Interviewer: The target is a bacterial SRPBCC domain-containing protein: MITTPTAAVTSGAFRVEIRTSIEIDAAPAIVWGVLTDTAAYPEWNGFIVEWTGELARGERQNVLLQPPGGKPQRFRPRIVTLDAGRELVWLGRLGIPGVLDGRHRFVIEPLAGARARLRHEETLTGALVPALRRLLTETTPTGFERMNRELAARAEAAAA

The starting binder is: SEEIERLKALKALLKFAIKQMKKLIKRAKRNAKTGSIEPDPDTDVSHNLTPSQIAQLERELEALKRRLKEVKRQLREAEREARRQ

Predicted structure:
Amino acid sequence: MITTPTAAVTSGAFRVEIRTSIEIDAAPAIVWGVLTDTAAYPEWNGFIVEWTGELARGERQNVLLQPPGGKPQRFRPRIVTLDAGRELVWLGRLGIPGVLDGRHRFVIEPLAGARARLRHEETLTGALVPALRRLLTETTPTGFERMNRELAARAEAAAA
Amino acid sequence: SEEIERLKALKALLKFAIKQMKKLIKRAKRNAKTGSIEPDPDTDVSHNLTPSQIAQLERELEALKRRLKEVKRQLREAEREARRQ
Repeated sequence: MITTPTAAVTSGAFRVEIRTSIEIDAAPAIVWGVLTDTAAYPEWNGFIVEWTGELARGERQNVLLQPPGGKPQRFRPRIVTLDAGRELVWLGRLGIPGVLDGRHRFVIEPLAGARARLRHEETLTGALVPALRRLLTETTPTGFERMNRELAARAEAAAA
Repeated sequence: SEEIERLKALKALLKFAIKQMKKLIKRAKRNAKTGSIEPDPDTDVSHNLTPSQIAQLERELEALKRRLKEVKRQLREAEREARRQ
């Protein structure tokens, strides 16, 4: 009865990838608009409950994350990719590079019929991955999937 | 030998991981005590962890220490065997 999970976790000894996606009945530009209207995040996003800072490549963001079943976490990641309508990536680090580095990626792919696929992914790498794998992956896919559904609903409402 | 070099590399990696894990746990315990959700200056993450999560980190640290001790023993045995040849 239980089907394959919508989130995929893959790994190597020092790498974990969490990949989720969702098809959205809204054009890529509308999806991008919802994704990047960061001031509105407290109105709809139950996973990234606050996102402030100048949205520009190289700029540090201030993100308040509410993991499912966990305590709120403040992140100050840096935007490393900002390709309008297509891709936004940030990087957060625990200490110096190579200890634990998290790349958080949003990719918008156009689909036929004024629709889009949102890929929502995290790549975790570093020396601490083997010891922290369970902690790092315990609730993140559920939080990603929640945000994906909430973003889709908001984008679809805007397209209507 | 190939085994000696492998054990040396693993020893170095475990020492590094233990050092970084100790820093992580210390930071998480401090934040739990103060209630702070602000990241420390040298990290992008607040480490606002539950008591259960901190206990899990401490168990992982002890496992790393045990693994290091075993690797050190294996390295000594491999080095001793190489001298006898």

Designer: None of these binders has been made or tested; all structures and binding effects are predictions.

Interviewer: The first round changes binder alanine 17 to glutamine and glutamine 20 to glutamate. Is that affinity-enhancing, affinity-reducing or neutral?

Designer: Strongly enhancing, by prediction, and this becomes the reference. In the first helix, Ala17 only grazes target Ala127 and Leu128. The longer, polar Gln17 hydrogen-bonds to the Ala127 backbone and rests against Leu128. Position 20 lies against target Val99 and Leu128 either way. The new bond may explain the gain, though the edits arrive together.

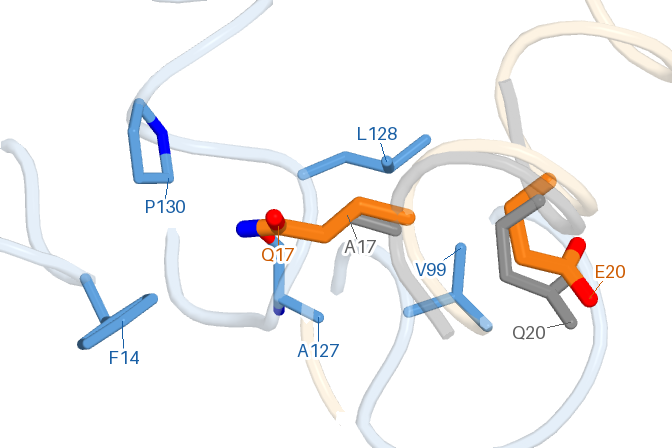
Alanine 17 to glutamine and glutamine 20 to glutamate near target Val99, Ala127 and Leu128, with old side chains gray, new ones orange and target residues blue. These views use one predicted model apiece and draw its polar contacts as dashes; the discussion ignores those that don't recur across predictions.

Interviewer: Can I change isoleucine 37 to valine, glutamate 38 to lysine and serine 46 to proline without losing binding?

Designer: No, predicted binding drops sharply, and the reference stays. The variant has no reliable placement on the target. In the reference's loop, Glu38 forms a salt bridge with target Arg74, and Ser46 pairs with that arginine's backbone. Lysine reverses the charge and proline lacks a backbone NH, so either could be disruptive.

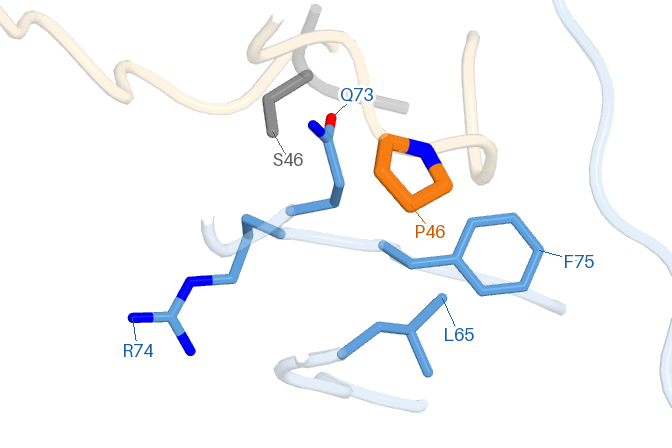
Serine 46 to proline near target Gln73, Arg74 and Phe75, with the variant laid onto the earlier pose.

Interviewer: Is binding better after glutamate 20 to glutamine, leucine 49 to phenylalanine and threonine 50 to asparagine?

Designer: Not better; it is predicted to be about the same, so the reference holds. Gln20 keeps the contacts with target Val99 and Leu128, while loop positions 49 and 50 only skim the target before and after. Tolerance of this reversal hints that Gln17 matters more in the first round.

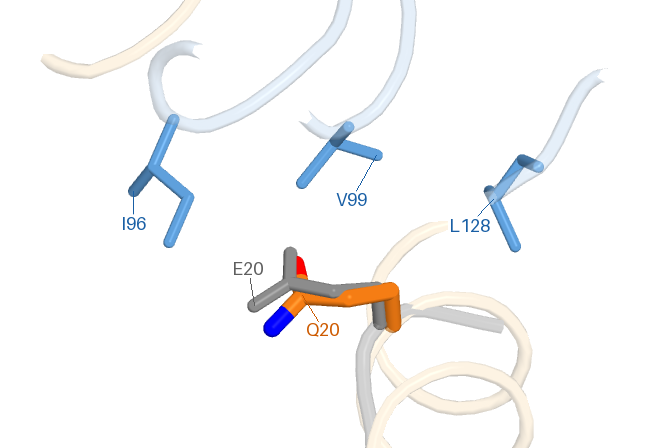
Glutamate 20 to glutamine beside target Ile96, Val99 and Leu128.

Interviewer: Is binding gained or reduced with proline 39 to threonine and asparagine 48 to leucine?

Designer: Greatly reduced in the prediction, so neither edit is kept. Pro39 lies against target Arg74 and Arg76; threonine hydrogen-bonds to Arg76 but leaves Arg74. Asn48 sits against target Lys71 and hydrogen-bonds with Pro72 and Gln73, whereas leucine makes only glancing contact. Losing proline's rigidity or asparagine's polar group may loosen the loop.

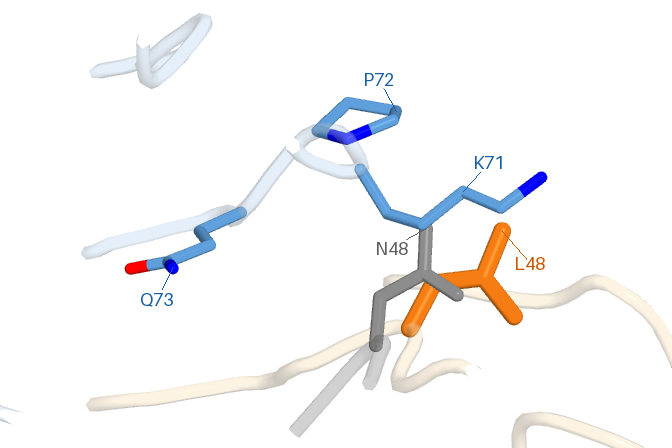
Asparagine 48 to leucine beside target Lys71, Pro72 and Gln73.

Interviewer: How does binding shift, if at all, with threonine 43 to serine, histidine 47 to valine and leucine 57 to alanine?

Designer: Predicted binding shifts upward, making this the reference. Ser43 stays against target Leu94 but moves its hydrogen bond from the Arg93 backbone to that of Gly95. Val47 touches Leu94 less than histidine does, and position 57, in the second helix, remains marginal. Binder Ile37 and Val45 now settle against target Pro72 and Leu94, respectively. Smaller side chains may let the loop seat better, but no single edit can take the credit.

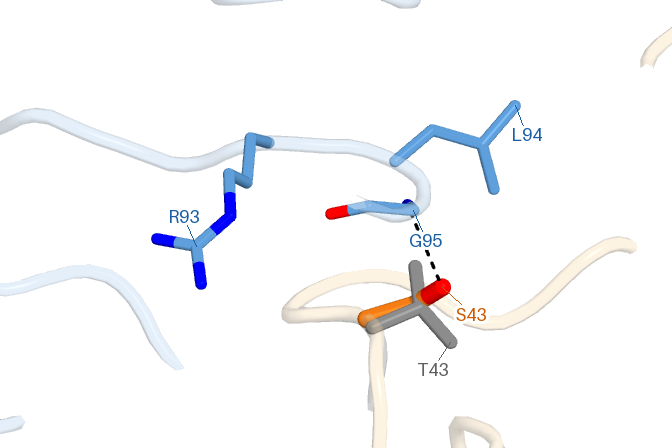
Threonine 43 to serine beside target Arg93, Leu94 and Gly95.

Interviewer: What is the impact of methionine 21 to leucine and lysine 33 to glutamate?

Designer: Predicted binding strength is essentially unaffected, and the reference remains. Met21 nestles among target Leu128, Ala131 and Leu132. Leucine reaches them only lightly, yet seems an adequate hydrophobic substitute. Position 33 has no lasting target contact with either charge.

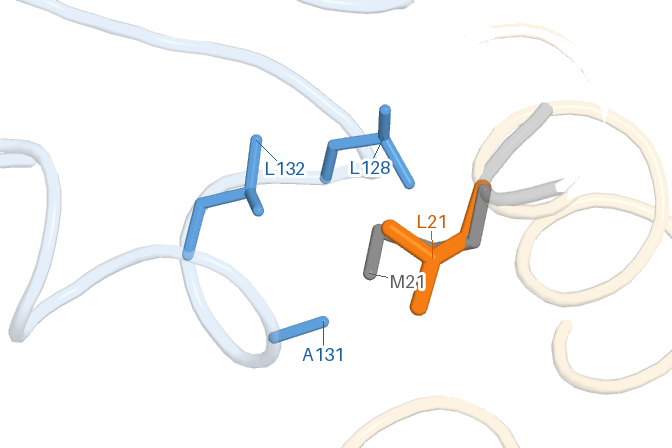
Methionine 21 to leucine near target Leu128, Ala131 and Leu132.

Interviewer: How would you classify serine 43 to phenylalanine, glutamate 60 to tyrosine and leucine 64 to valine?

Designer: As strongly affinity-reducing in the model, so they are dropped. Phe43 touches target Leu94 and Gly95 but loses serine's hydrogen bond. In the second helix, Tyr60 adds target Pro130 to its Ala131 contact, while Val64 loses a faint touch on Ala131. Binder Val45 also leaves target Leu94, so the bulky ring at 43 may be unsettling the loop.

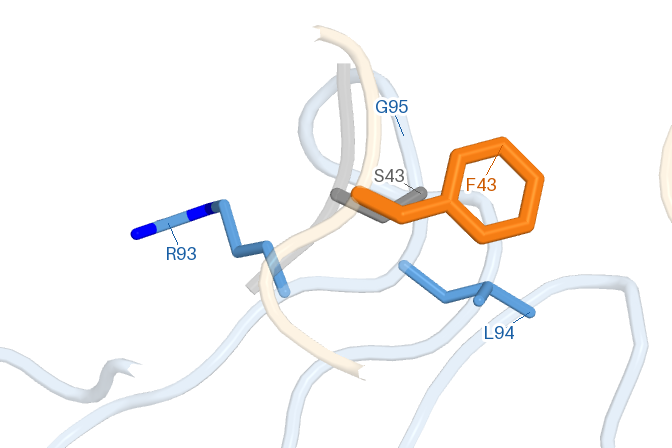
Serine 43 to phenylalanine beside target Arg93, Leu94 and Gly95.

Interviewer: Could I order glutamate 38 to lysine with serine 46 to histidine and keep the binding?

Designer: No, binding is expected to drop; the reference stays. Lys38 forfeits the salt bridges to target Arg74 and Arg76, plausibly because like charges repel. His46 keeps the backbone pairing with Arg74 but loses serine's additional hydrogen bond, and binder Ile37 loses its own pairing there.

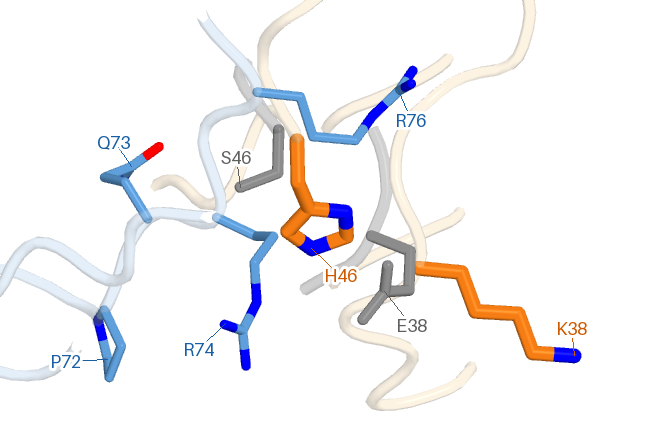
Serine 46 to histidine and glutamate 38 to lysine near target Gln73, Arg74 and Arg76.

Interviewer: Does binding improve after proline 39 to valine, aspartate 44 to lysine and glutamine 56 to aspartate?

Designer: It is predicted to be much worse, and the edits are discarded. Asp44 forms a salt bridge with target Arg60, hydrogen-bonds to the Arg76 and Arg93 backbones, and fits against Phe75 and Gly92. Lys44 holds none of this, and the binder sits differently, with Val39 against target Val99 and Asp56 bridging to target Arg134. A positive charge among those arginines is a likely culprit.

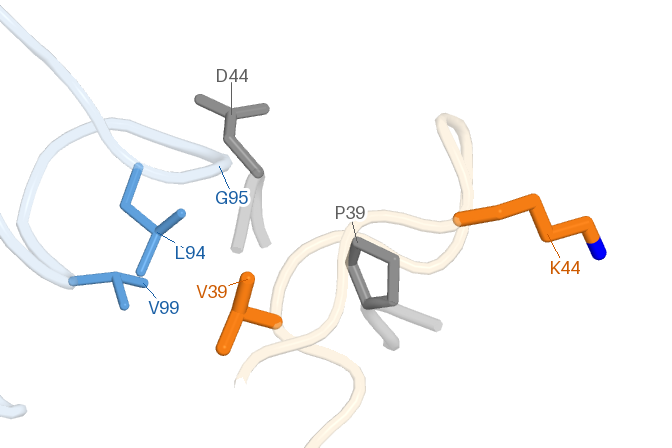
Aspartate 44 to lysine and proline 39 to valine with target Leu94, Gly95 and Val99, the old binder laid onto the new pose.

Interviewer: Is binding gained or reduced with leucine 13 to tyrosine, methionine 21 to leucine and asparagine 48 to valine?

Designer: Reduced, the prediction says, so the reference holds. Tyr13, in the first helix, keeps target Phe14 and adds Ala127. Val48 touches target Lys71 and bonds to Gln73 through its backbone, but lacks asparagine's hydrogen bond to Pro72. Leu21 is tolerated in an earlier round, so suspicion falls on the other two.

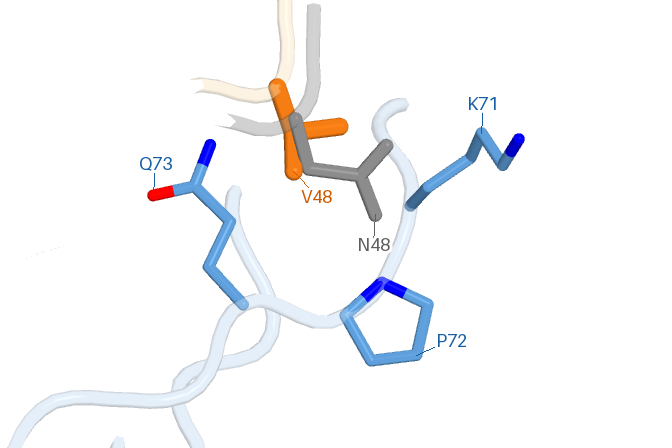
Asparagine 48 to valine beside target Lys71, Pro72 and Gln73.

Interviewer: Does binding shift with arginine 27 to valine and alanine 32 to threonine?

Designer: The prediction hardly shifts, and neither is adopted. Both lie in the first helix, where position 27 has no stable target contact. Thr32 turns a light touch on target Lys71 into a hydrogen bond, while binder Asn48 loses its bond to target Pro72. The two may offset each other.

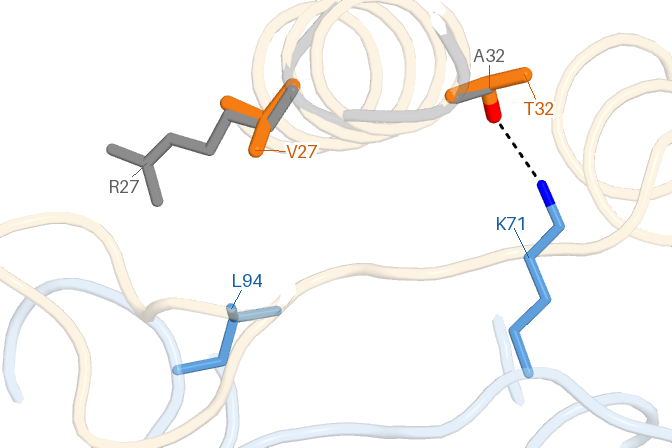
Alanine 32 to threonine and arginine 27 to valine, with target Lys71 and Leu94.

Interviewer: What do proline 39 to alanine and serine 46 to threonine do to binding strength?

Designer: They decrease it in the model, so the reference stands. Thr46 preserves serine's hydrogen bonds to target Arg74. Ala39 gives up proline's snug contact with Arg74 and Arg76, and binder Ile37 and Glu38 both lose their links to Arg74. That suggests proline holds its neighbours in position.

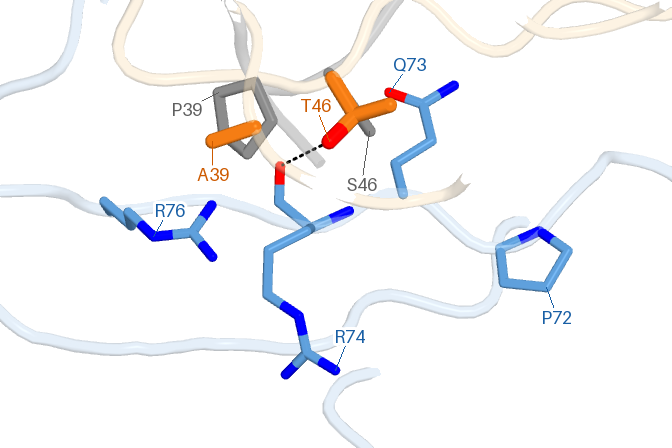
Serine 46 to threonine and proline 39 to alanine near target Pro72, Arg74 and Arg76.

Interviewer: Where would you class glutamate 38 to leucine with glutamate 60 to aspartate?

Designer: As affinity-reducing, by prediction; both are left behind. Uncharged Leu38 cannot bridge to target Arg74 and Arg76, and binder Asn48 slips from target Lys71 and Pro72. Asp60 trades contact with target Ala131 for a salt bridge to Arg134, which apparently does not compensate.

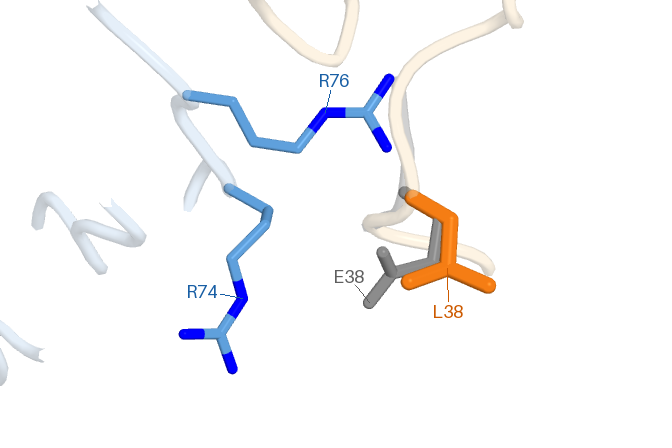
Glutamate 38 to leucine beside target Arg74 and Arg76.

Interviewer: Is it safe for binding to change glutamate 20 to lysine, glutamate 38 to asparagine and leucine 64 to glycine?

Designer: No, a large drop is predicted, and the reference stays. Lys20 still lies against target Val99 and Leu128, but Asn38 loses both salt bridges. Gly64 loses a faint contact with target Ala131 and may also destabilize the second helix.

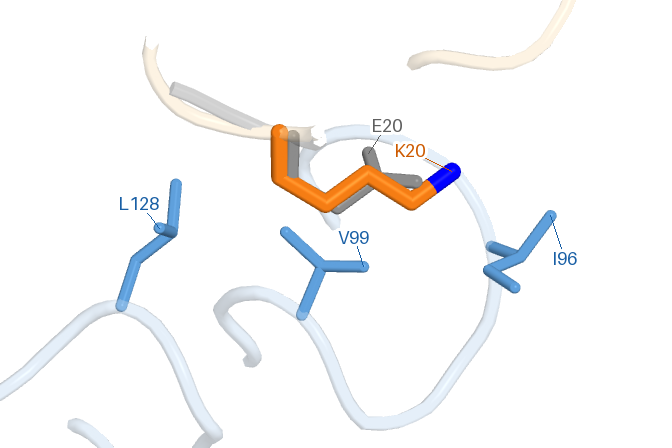
Glutamate 20 to lysine beside target Ile96, Val99 and Leu128.

Interviewer: Is binding better after glutamate 20 to isoleucine and threonine 50 to leucine?

Designer: No, it is predicted to be worse, so neither is kept. Ile20 still meets target Val99 and Leu128, and Leu50 adds target Lys71 to threonine's contact with Gly70. The contacts do not explain this decline.

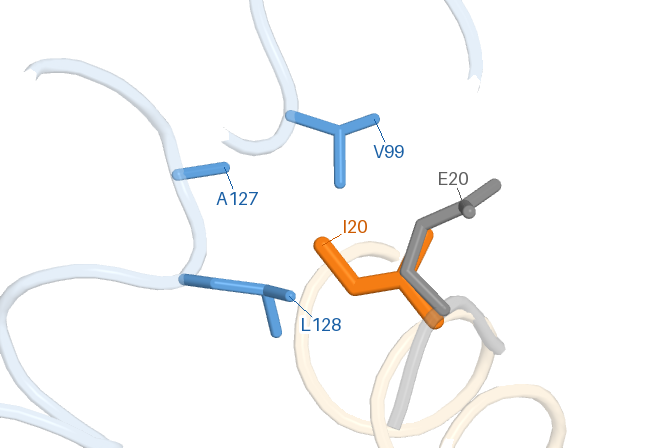
Glutamate 20 to isoleucine beside target Val99, Ala127 and Leu128.

Interviewer: Which design is best overall?

Designer: The one from round five, carrying Gln17, Glu20, Ser43, Val47 and Ala57. It is predicted to bind far better than the start, with a confidently modelled interface: SEEIERLKALKALLKFQIKEMKKLIKRAKRNAKTGSIEPDPDSDVSVNLTPSQIAQAERELEALKRRLKEVKRQLREAEREARRQ

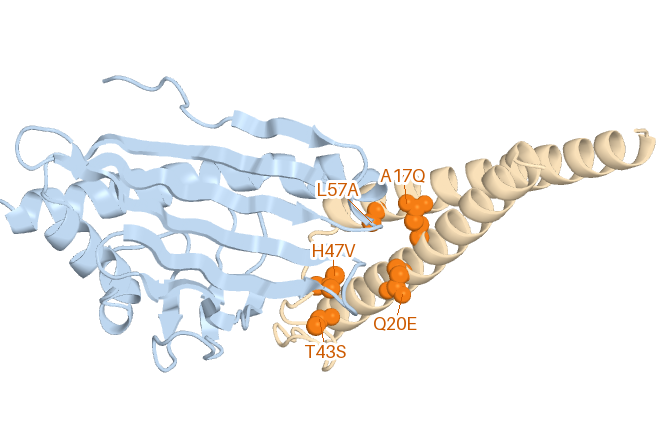
The whole final complex, with the target pale blue, the binder pale orange and side chains that differ from the start as orange spheres.

Interviewer: What does this target want from a binder?

Designer: The predictions favor a loop that pairs with the target's backbone and offers acids to its arginines: Glu38 for target Arg74 and Arg76, and Asp44 for target Arg60. Around these they favor rigid Pro39, a small hydroxyl side chain at 43, Val45 against target Phe75 and Leu94, and the hydrogen bonds of Ser46 and Asn48.

In the first helix, they favor Gln17 reaching the target's Ala127 backbone, glutamate or glutamine at 20, and hydrophobic residues at 13, 16, 21 and 24 covering target Phe14, Val99, Leu128 and Leu132.

They disfavor removing either loop acid, replacing Pro39, or putting a bulky ring at 43, proline at 46 or a hydrophobic residue at 48, though each of those lessons comes from combined edits.